# Pairing a minibinder with a strand of secondary thiamine-phosphate synthase enzyme

A glutamine on a β-strand of the target, a bacterial secondary thiamine-phosphate synthase enzyme, marks the spot where a helix, a loop and a strand of a 68-residue minibinder converge. Every structure and every effect on binding described here comes from computation, not experiment.

Target sequence: MSHPDNERERMSKSSTVTAREKPVEDVASARAGGLTIHGETIIVQTDQRVELVDLTNRVMEYVRRFNIREGLVSLWSMHTTCALFINEFQTALLSDIKRFLEQMVARDAEWMHNNPQHSDCDRMNADSHLRALILGHNLTLQVSGGEVVLGQWQRILMAELDGPRARSLRIQIFGVS

Starting binder: GRTDREDERAAMEVFDDFIRENGLDPNKDRTYLEIVDRDEDGEPIFEVIVIDKSDPDQRERRFRVRQR

Backbone model:
Amino acid sequence: MSHPDNERERMSKSSTVTAREKPVEDVASARAGGLTIHGETIIVQTDQRVELVDLTNRVMEYVRRFNIREGLVSLWSMHTTCALFINEFQTALLSDIKRFLEQMVARDAEWMHNNPQHSDCDRMNADSHLRALILGHNLTLQVSGGEVVLGQWQRILMAELDGPRARSLRIQIFGVS
Amino acid sequence: GRTDREDERAAMEVFDDFIRENGLDPNKDRTYLEIVDRDEDGEPIFEVIVIDKSDPDQRERRFRVRQR
Repeated sequence: MSHPDNERERMSKSSTVTAREKPVEDVASARAGGLTIHGETIIVQTDQRVELVDLTNRVMEYVRRFNIREGLVSLWSMHTTCALFINEFQTALLSDIKRFLEQMVARDAEWMHNNPQHSDCDRMNADSHLRALILGHNLTLQVSGGEVVLGQWQRILMAELDGPRARSLRIQIFGVS
Repeated sequence: GRTDREDERAAMEVFDDFIRENGLDPNKDRTYLEIVDRDEDGEPIFEVIVIDKSDPDQRERRFRVRQR
């Protein structure tokens, strides 16, 4: 006869580990023909080393083009010295943002990425990389009612941190009509 | 078929050519490029958007362009 205690211990361990807390309907996904995915490249020409660009209208037009009523938009910078973030687009604040980045990451500090003994990079742009790290390189935005969900003062901003350049961004939208 | 990297390369070439051929000055104009359609062979059709930076209305001029 097998030991009942051994069987109970094995079953008890398995039972307690497999407890579920969520209903199956939480994993219900979009039905066939309801979910679509679109993606493209957007190119932006910049004209200064450090420049803030308002992309809000470009993104809103992209969302409207595909008639997505409910979904998500992913916006992704394809460059390590070009950032994406949400803030107010107002002249004084834009100046403050640039000054904040200069104070946090001084260009003339002794960064190892700028040192030819430690790096092959000759752009002297360690500050540009670190400033981009602070701001971030991607955004996820909600779409509801066929529009991007933004607060009254929220704009979708691109930071050029090592320009002037033509900068590539990837935009992808997925959702239901 | 085409890949996203091929489309990005084509977009960058069309963009640079458009700026050069039209004498656009990045200090005066904000320029964007987007893929807006594809032809019957699957090749992208681009649209260049130009906005005079000094225009208080930020009016858009749009130009449909193809690679080549």

The binder's first strand pairs with the backbone of target Ile43 and Gln45, and its first helix lies against the same residues. Nearby, a target helix presents Arg58, Glu61 and Arg65. Each trial makes one or more swaps in the reference, the best design so far, which is initially the starting binder.

## The binder's helix and adjoining sheet

Trial 1 makes Glu8Ala in the binder's helix, where the glutamate hydrogen-bonds to target Ser168. Predicted binding is essentially unchanged, and the reference stands. Alanine only grazes target Thr41, so the hydrogen bond appears dispensable.

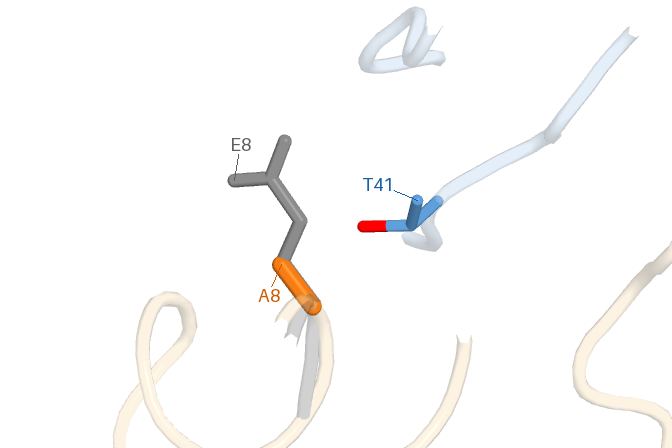
Glu8Ala beside target Thr41, with the old side chain in gray, the new one in orange and the target in blue. Here and below, any dashes link polar atoms that lie close in one sampled model; only those that persist from model to model count as bonds in the text.

In trial 2, Ile49Phe enlarges a second-strand residue that just reaches target Arg58. Predicted binding is weaker, and the variant cannot be placed reliably on the target. So marginal a contact does not explain the loss, though the ring may fit poorly on the binder's sheet.

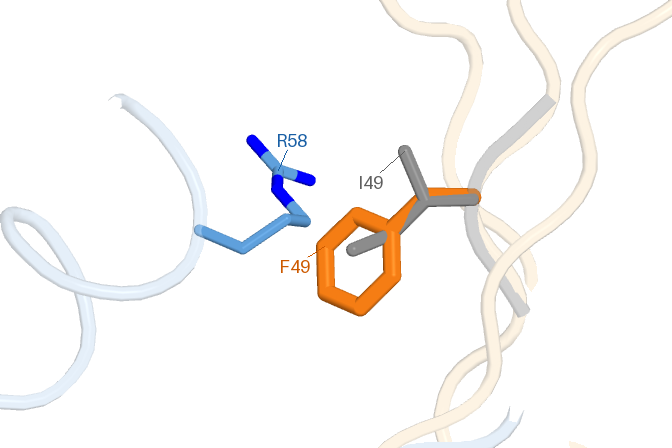
Ile49Phe overlaid on the reference pose, near target Arg58.

Trial 3 tests Phe15Gln, replacing a helix ring that rests on target Ile43, Gln45 and Ala166. The swap is predicted to diminish binding. No dependable pose emerges, but a polar amide is probably a poor cover for this largely nonpolar patch.

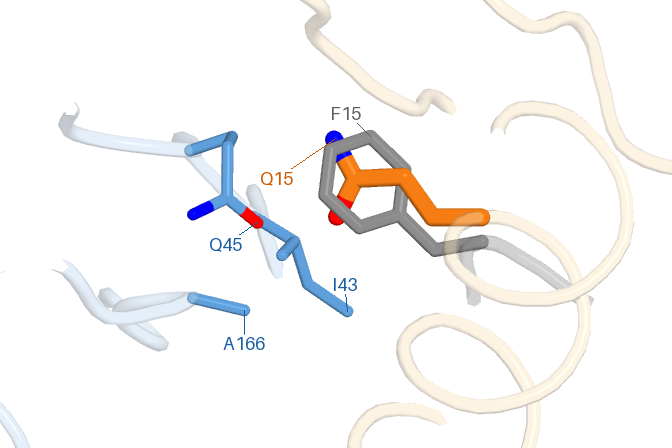
Phe15Gln overlaid on the reference pose, with target Ile43, Gln45 and Ala166.

Trial 4 combines Ile35Gln/Ile49Glu. The first isoleucine lies against target Glu40, and the second skims Arg58. Predicted binding is much weaker, with the pose unresolved. Losing two nonpolar, strand-favoring residues may unsettle the binder's sheet, although neither swap can be blamed alone.

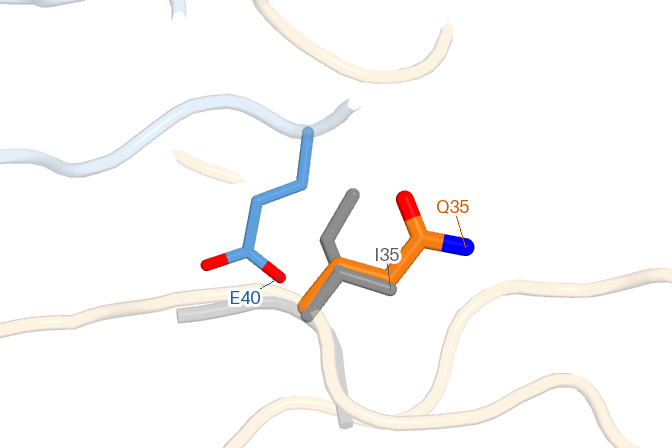
Ile35Gln overlaid on the reference pose, beside target Glu40.

Ile19Ala, in trial 5, trims a helix residue touching target Gln45. Predicted binding holds about level, and the swap is not kept. The binder shifts: Ala19 has no lasting contact, Met12 and Phe15 lose some packing, and Glu8 gains a hydrogen bond to target His79. That gain may offset the losses.

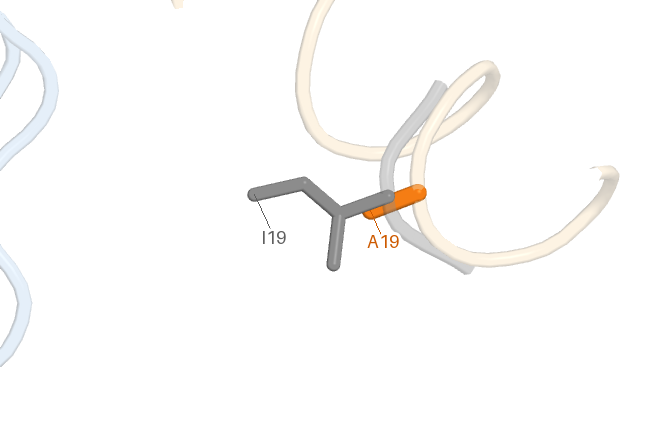
Ile19Ala in the new pose, with no target residue near enough to draw.

Trial 6 makes Phe15Leu/Leu33Ala at two residues that meet target Ile43, one from the helix and one from the first strand. The pair is predicted to diminish binding and yields no trustworthy pose. Smaller side chains plausibly leave Ile43 less covered, though their separate effects are unknown.

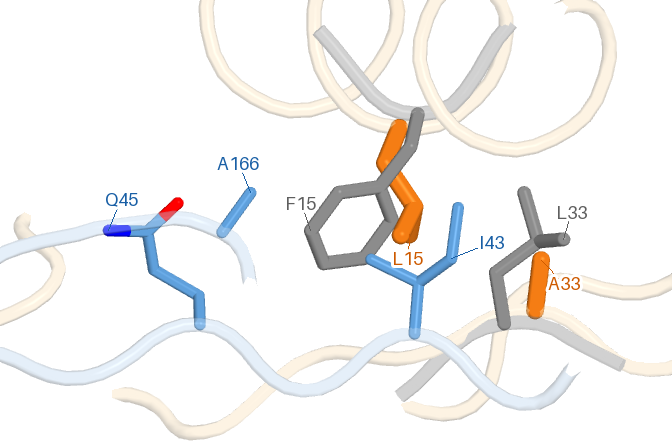
Phe15Leu/Leu33Ala overlaid on the reference pose, with target Ile43, Gln45 and Ala166.

## The pairing strand and the loop before it

Trial 7 introduces Asn27Trp at a loop position that brushes target Asp47. Predicted binding scarcely changes, so asparagine stays. In a shifted pose, tryptophan lies against target Asp47 and Gln48, while binder Glu34 approaches target Glu61. Repulsion between those glutamates may cancel any benefit from the added packing.

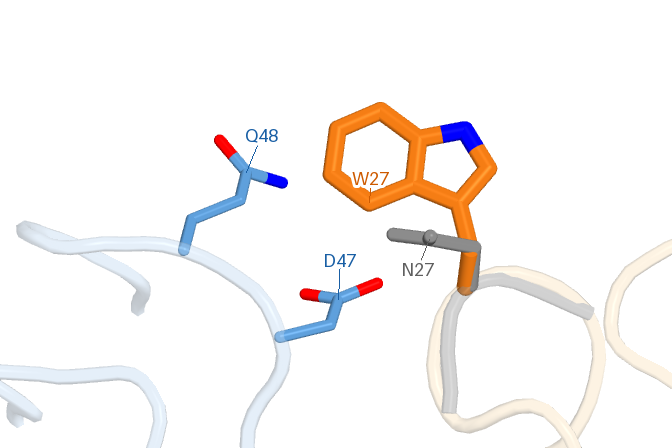
Asn27Trp in the new pose, beside target Asp47 and Gln48.

In trial 8, Leu33Thr alters the residue that both packs against target Ile43 and pairs with its backbone. Predicted binding is weaker, and the variant's placement is uncertain. Threonine generally suits strands, so its shorter, more polar side chain is the likelier problem.

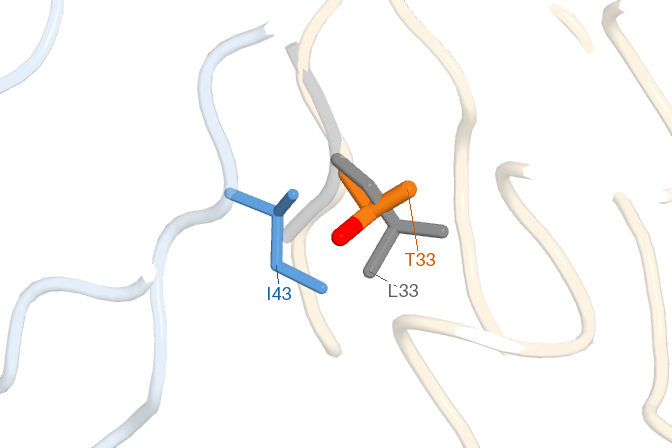
Leu33Thr overlaid on the reference pose, next to target Ile43.

Trial 9 makes Arg30Asn in the same strand. The arginine forms a salt bridge with target Glu51, hydrogen-bonds to the Gln45 backbone and leans on Val53. This swap is predicted to diminish binding. Its contacts cannot be assigned, but a short, neutral asparagine is unlikely to fill all those roles.

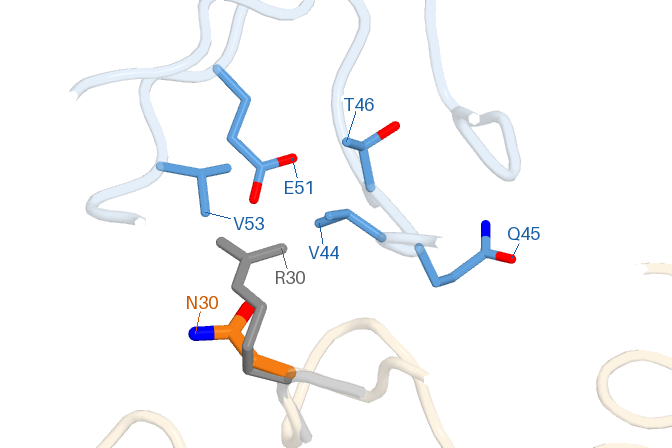
Arg30Asn overlaid on the reference pose, among target residues including Gln45, Glu51 and Val53.

## Charges facing the target helix

Trial 10 reverses a loop charge with Glu60Lys. The glutamate pairs with target Arg58 but also lies near the like-charged Glu61. Predicted binding is weaker, without a reliable pose. Exchanging attraction to Arg58 for repulsion probably outweighs any relief near Glu61.

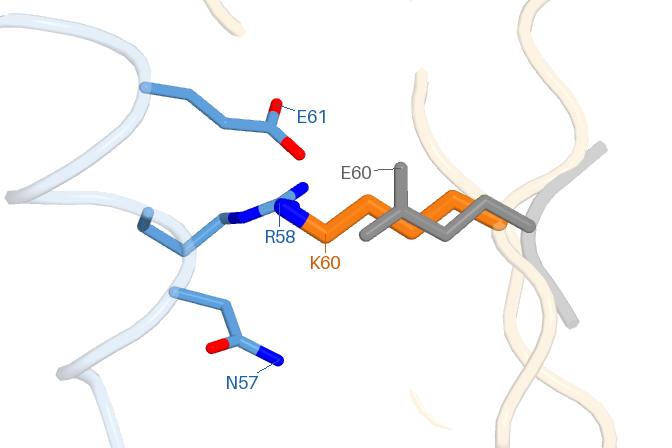
Glu60Lys overlaid on the reference pose, with target Asn57, Arg58 and Glu61.

Trial 11 makes the opposite reversal, Arg62Asp, in the third strand, where arginine bridges to target Glu61 and sits close to Arg58. Predicted binding is again weaker and the pose uncertain. Both results suggest that the binder's existing charges complement this helix.

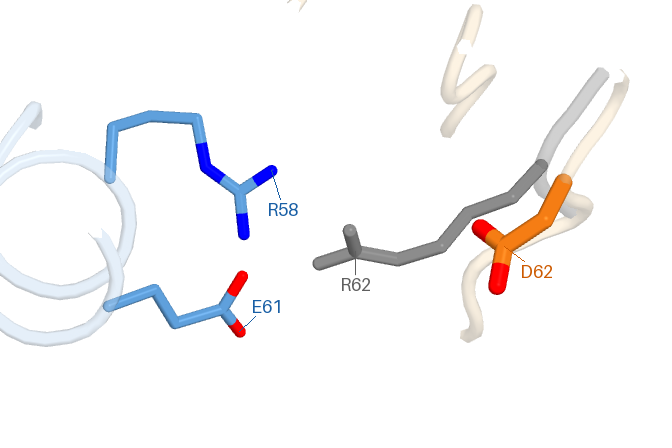
Arg62Asp overlaid on the reference pose, facing target Arg58 and Glu61.

## Around target Ile43, Gln45 and Asp47

Trial 12 redistributes bulk along the binder's helix with Ala11Phe/Phe15Ile. Ala11 hardly reaches target Ile43, whereas Phe15 spans Ile43, Gln45 and Ala166. Predicted binding is about the same, leaving the starting binder as the reference. The pose shifts so that Phe11 covers Ile43 and Ile15 touches Gln45. Binder Met12 loses its packing, while Glu8 gains a salt bridge to target Arg165. Nonpolar cover for Ile43 can apparently come from more than one helical turn.

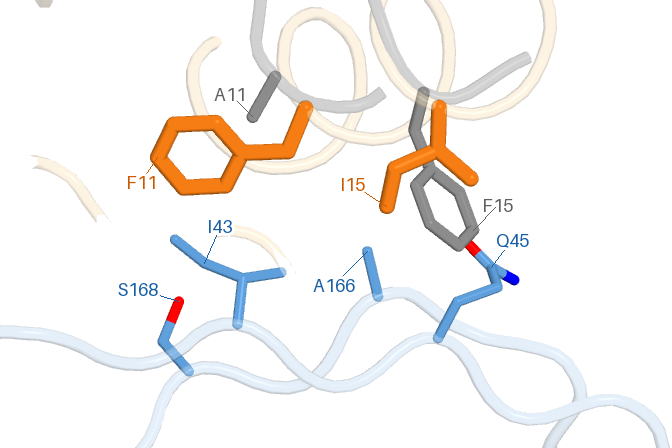
Ala11Phe/Phe15Ile in the new pose, with target Ile43, Gln45, Ala166 and Ser168.

In trial 13, Thr31Ile changes a first-strand residue whose backbone hydrogen-bonds to that of target Gln45. Predicted binding is much stronger, and this variant becomes the reference. Isoleucine makes the same backbone bond, so the contacts do not explain the gain. A nonpolar, β-branched side chain may help hold the strand in its pairing conformation.

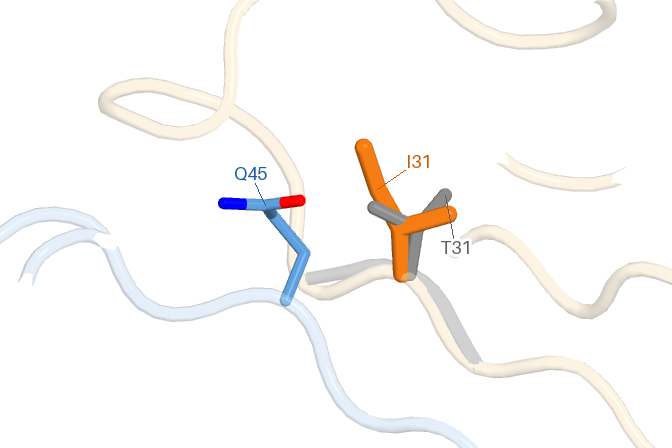
Thr31Ile in the new pose, opposite target Gln45.

Trial 14 returns to the loop asparagine that brushes target Asp47, now with Asn27Arg. The swap is predicted to boost binding and is carried forward. Arginine settles against Asp47. Tryptophan also packs there, without benefit in the earlier reference, so complementary charge may be the difference, although no salt bridge is modelled.

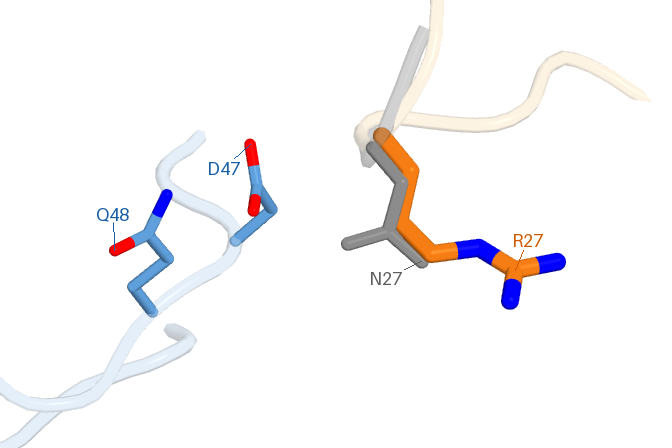
Asn27Arg beside target Asp47 and Gln48.

## Across the rim and centre of the interface

Trial 15 pairs Asp4Trp/Ile35Glu. In the current reference, Asp4 in the helix forms a salt bridge with target Arg170, and the Ile35 backbone hydrogen-bonds to target Arg65. Predicted binding is stronger, and both swaps enter the reference. Trp4 gives up the salt bridge to rest on target Met78. Glu35 keeps the backbone bond and touches target Glu40 despite their like charges, while binder Glu34 loses contacts with target Ile42 and Arg65. Aromatic packing on methionine could outweigh these costs, but neither swap is tested alone.

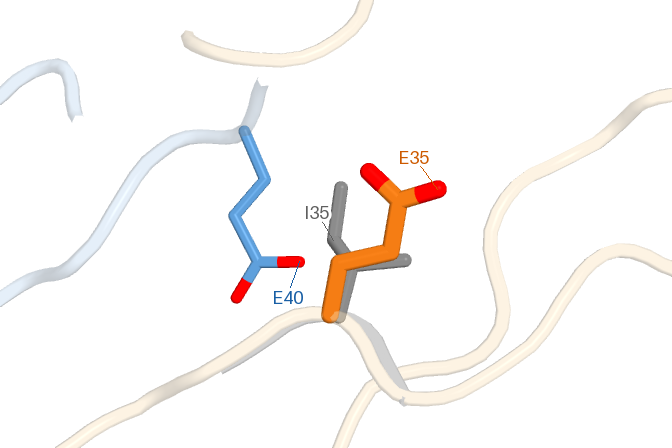
Ile35Glu next to target Glu40.

Trial 16 makes Lys53Glu at a loop lysine that forms a salt bridge with target Asp47. The reversal is predicted to diminish binding, so lysine stays. Glu53 finds no consistent partner, supporting the inference that Asp47 favors positive neighbors.

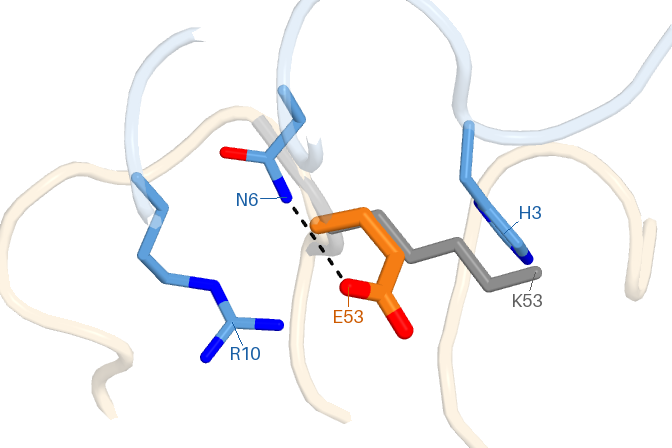
Lys53Glu in the new pose, with target His3, Asn6 and Arg10.

Trial 17 repeats Leu33Thr in the current reference, where leucine still meets target Ile43 through both backbone and side chain. Predicted binding is much weaker. Threonine retains both kinds of contact; elsewhere, binder Ile19 leaves target Gln45, while Glu8, Ala11 and Glu34 gain contacts. These changes do not readily explain so large a loss. As in trial 8, leucine probably supplies a nonpolar fit that threonine cannot match.

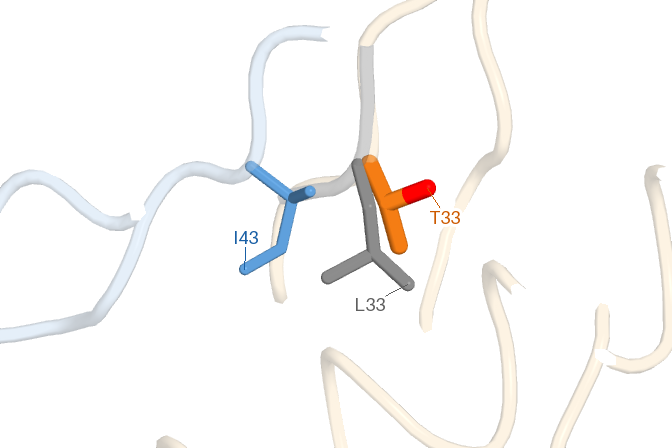
Leu33Thr against target Ile43.

In trial 18, Asp16Gln removes a charge from a helix position at the fringe of target Ala166. Predicted binding is effectively unaltered, and the reference stands. Glutamine makes equally slight contact, suggesting that this position contributes little.

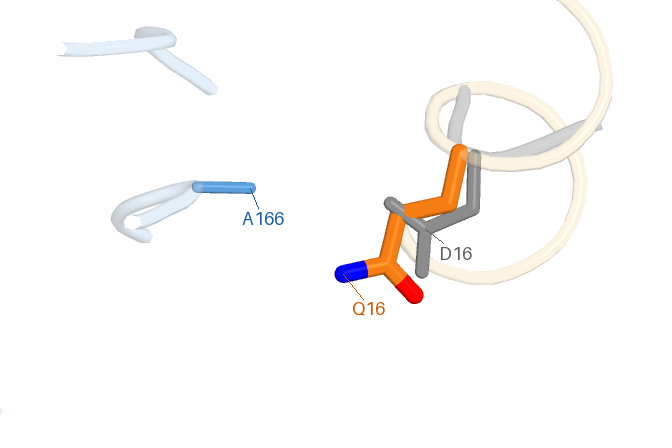
Asp16Gln near target Ala166.

## The interface as a whole

The best design is the reference from trial 15, carrying Asp4Trp/Asn27Arg/Thr31Ile/Ile35Glu. Its predicted binding is much stronger than that of the starting binder, and its interface is modelled with confidence.

Final binder: GRTWREDERAAMEVFDDFIRENGLDPRKDRIYLEEVDRDEDGEPIFEVIVIDKSDPDQRERRFRVRQR

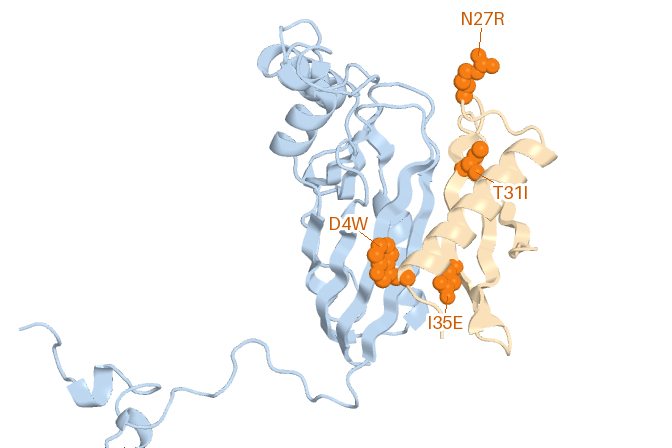
The final complex, with the target in pale blue, the binder in pale orange and the side chains that differ from the start as orange spheres.

The predictions favor a binder strand paired with target Ile43 and Gln45, with isoleucine at position 31 and leucine at 33. They also favor bulky nonpolar cover for Ile43 from the binder's helix, supplied here by Phe15. Around this centre, the preferred charges are complementary: binder Arg30 for target Glu51, Arg27 and Lys53 for Asp47, Glu60 for Arg58, and Arg62 for Glu61. Binder Trp4, which lies on target Met78, and Glu35 are supported only as a pair.

Binder positions 8, 16 and 19 tolerate the swaps tried. The changes to avoid, according to the predictions, are polar replacements at 15 or 33, a short neutral residue at 30, charge reversals at 53, 60 or 62, phenylalanine at 49, and polar residues at 35 and 49 together.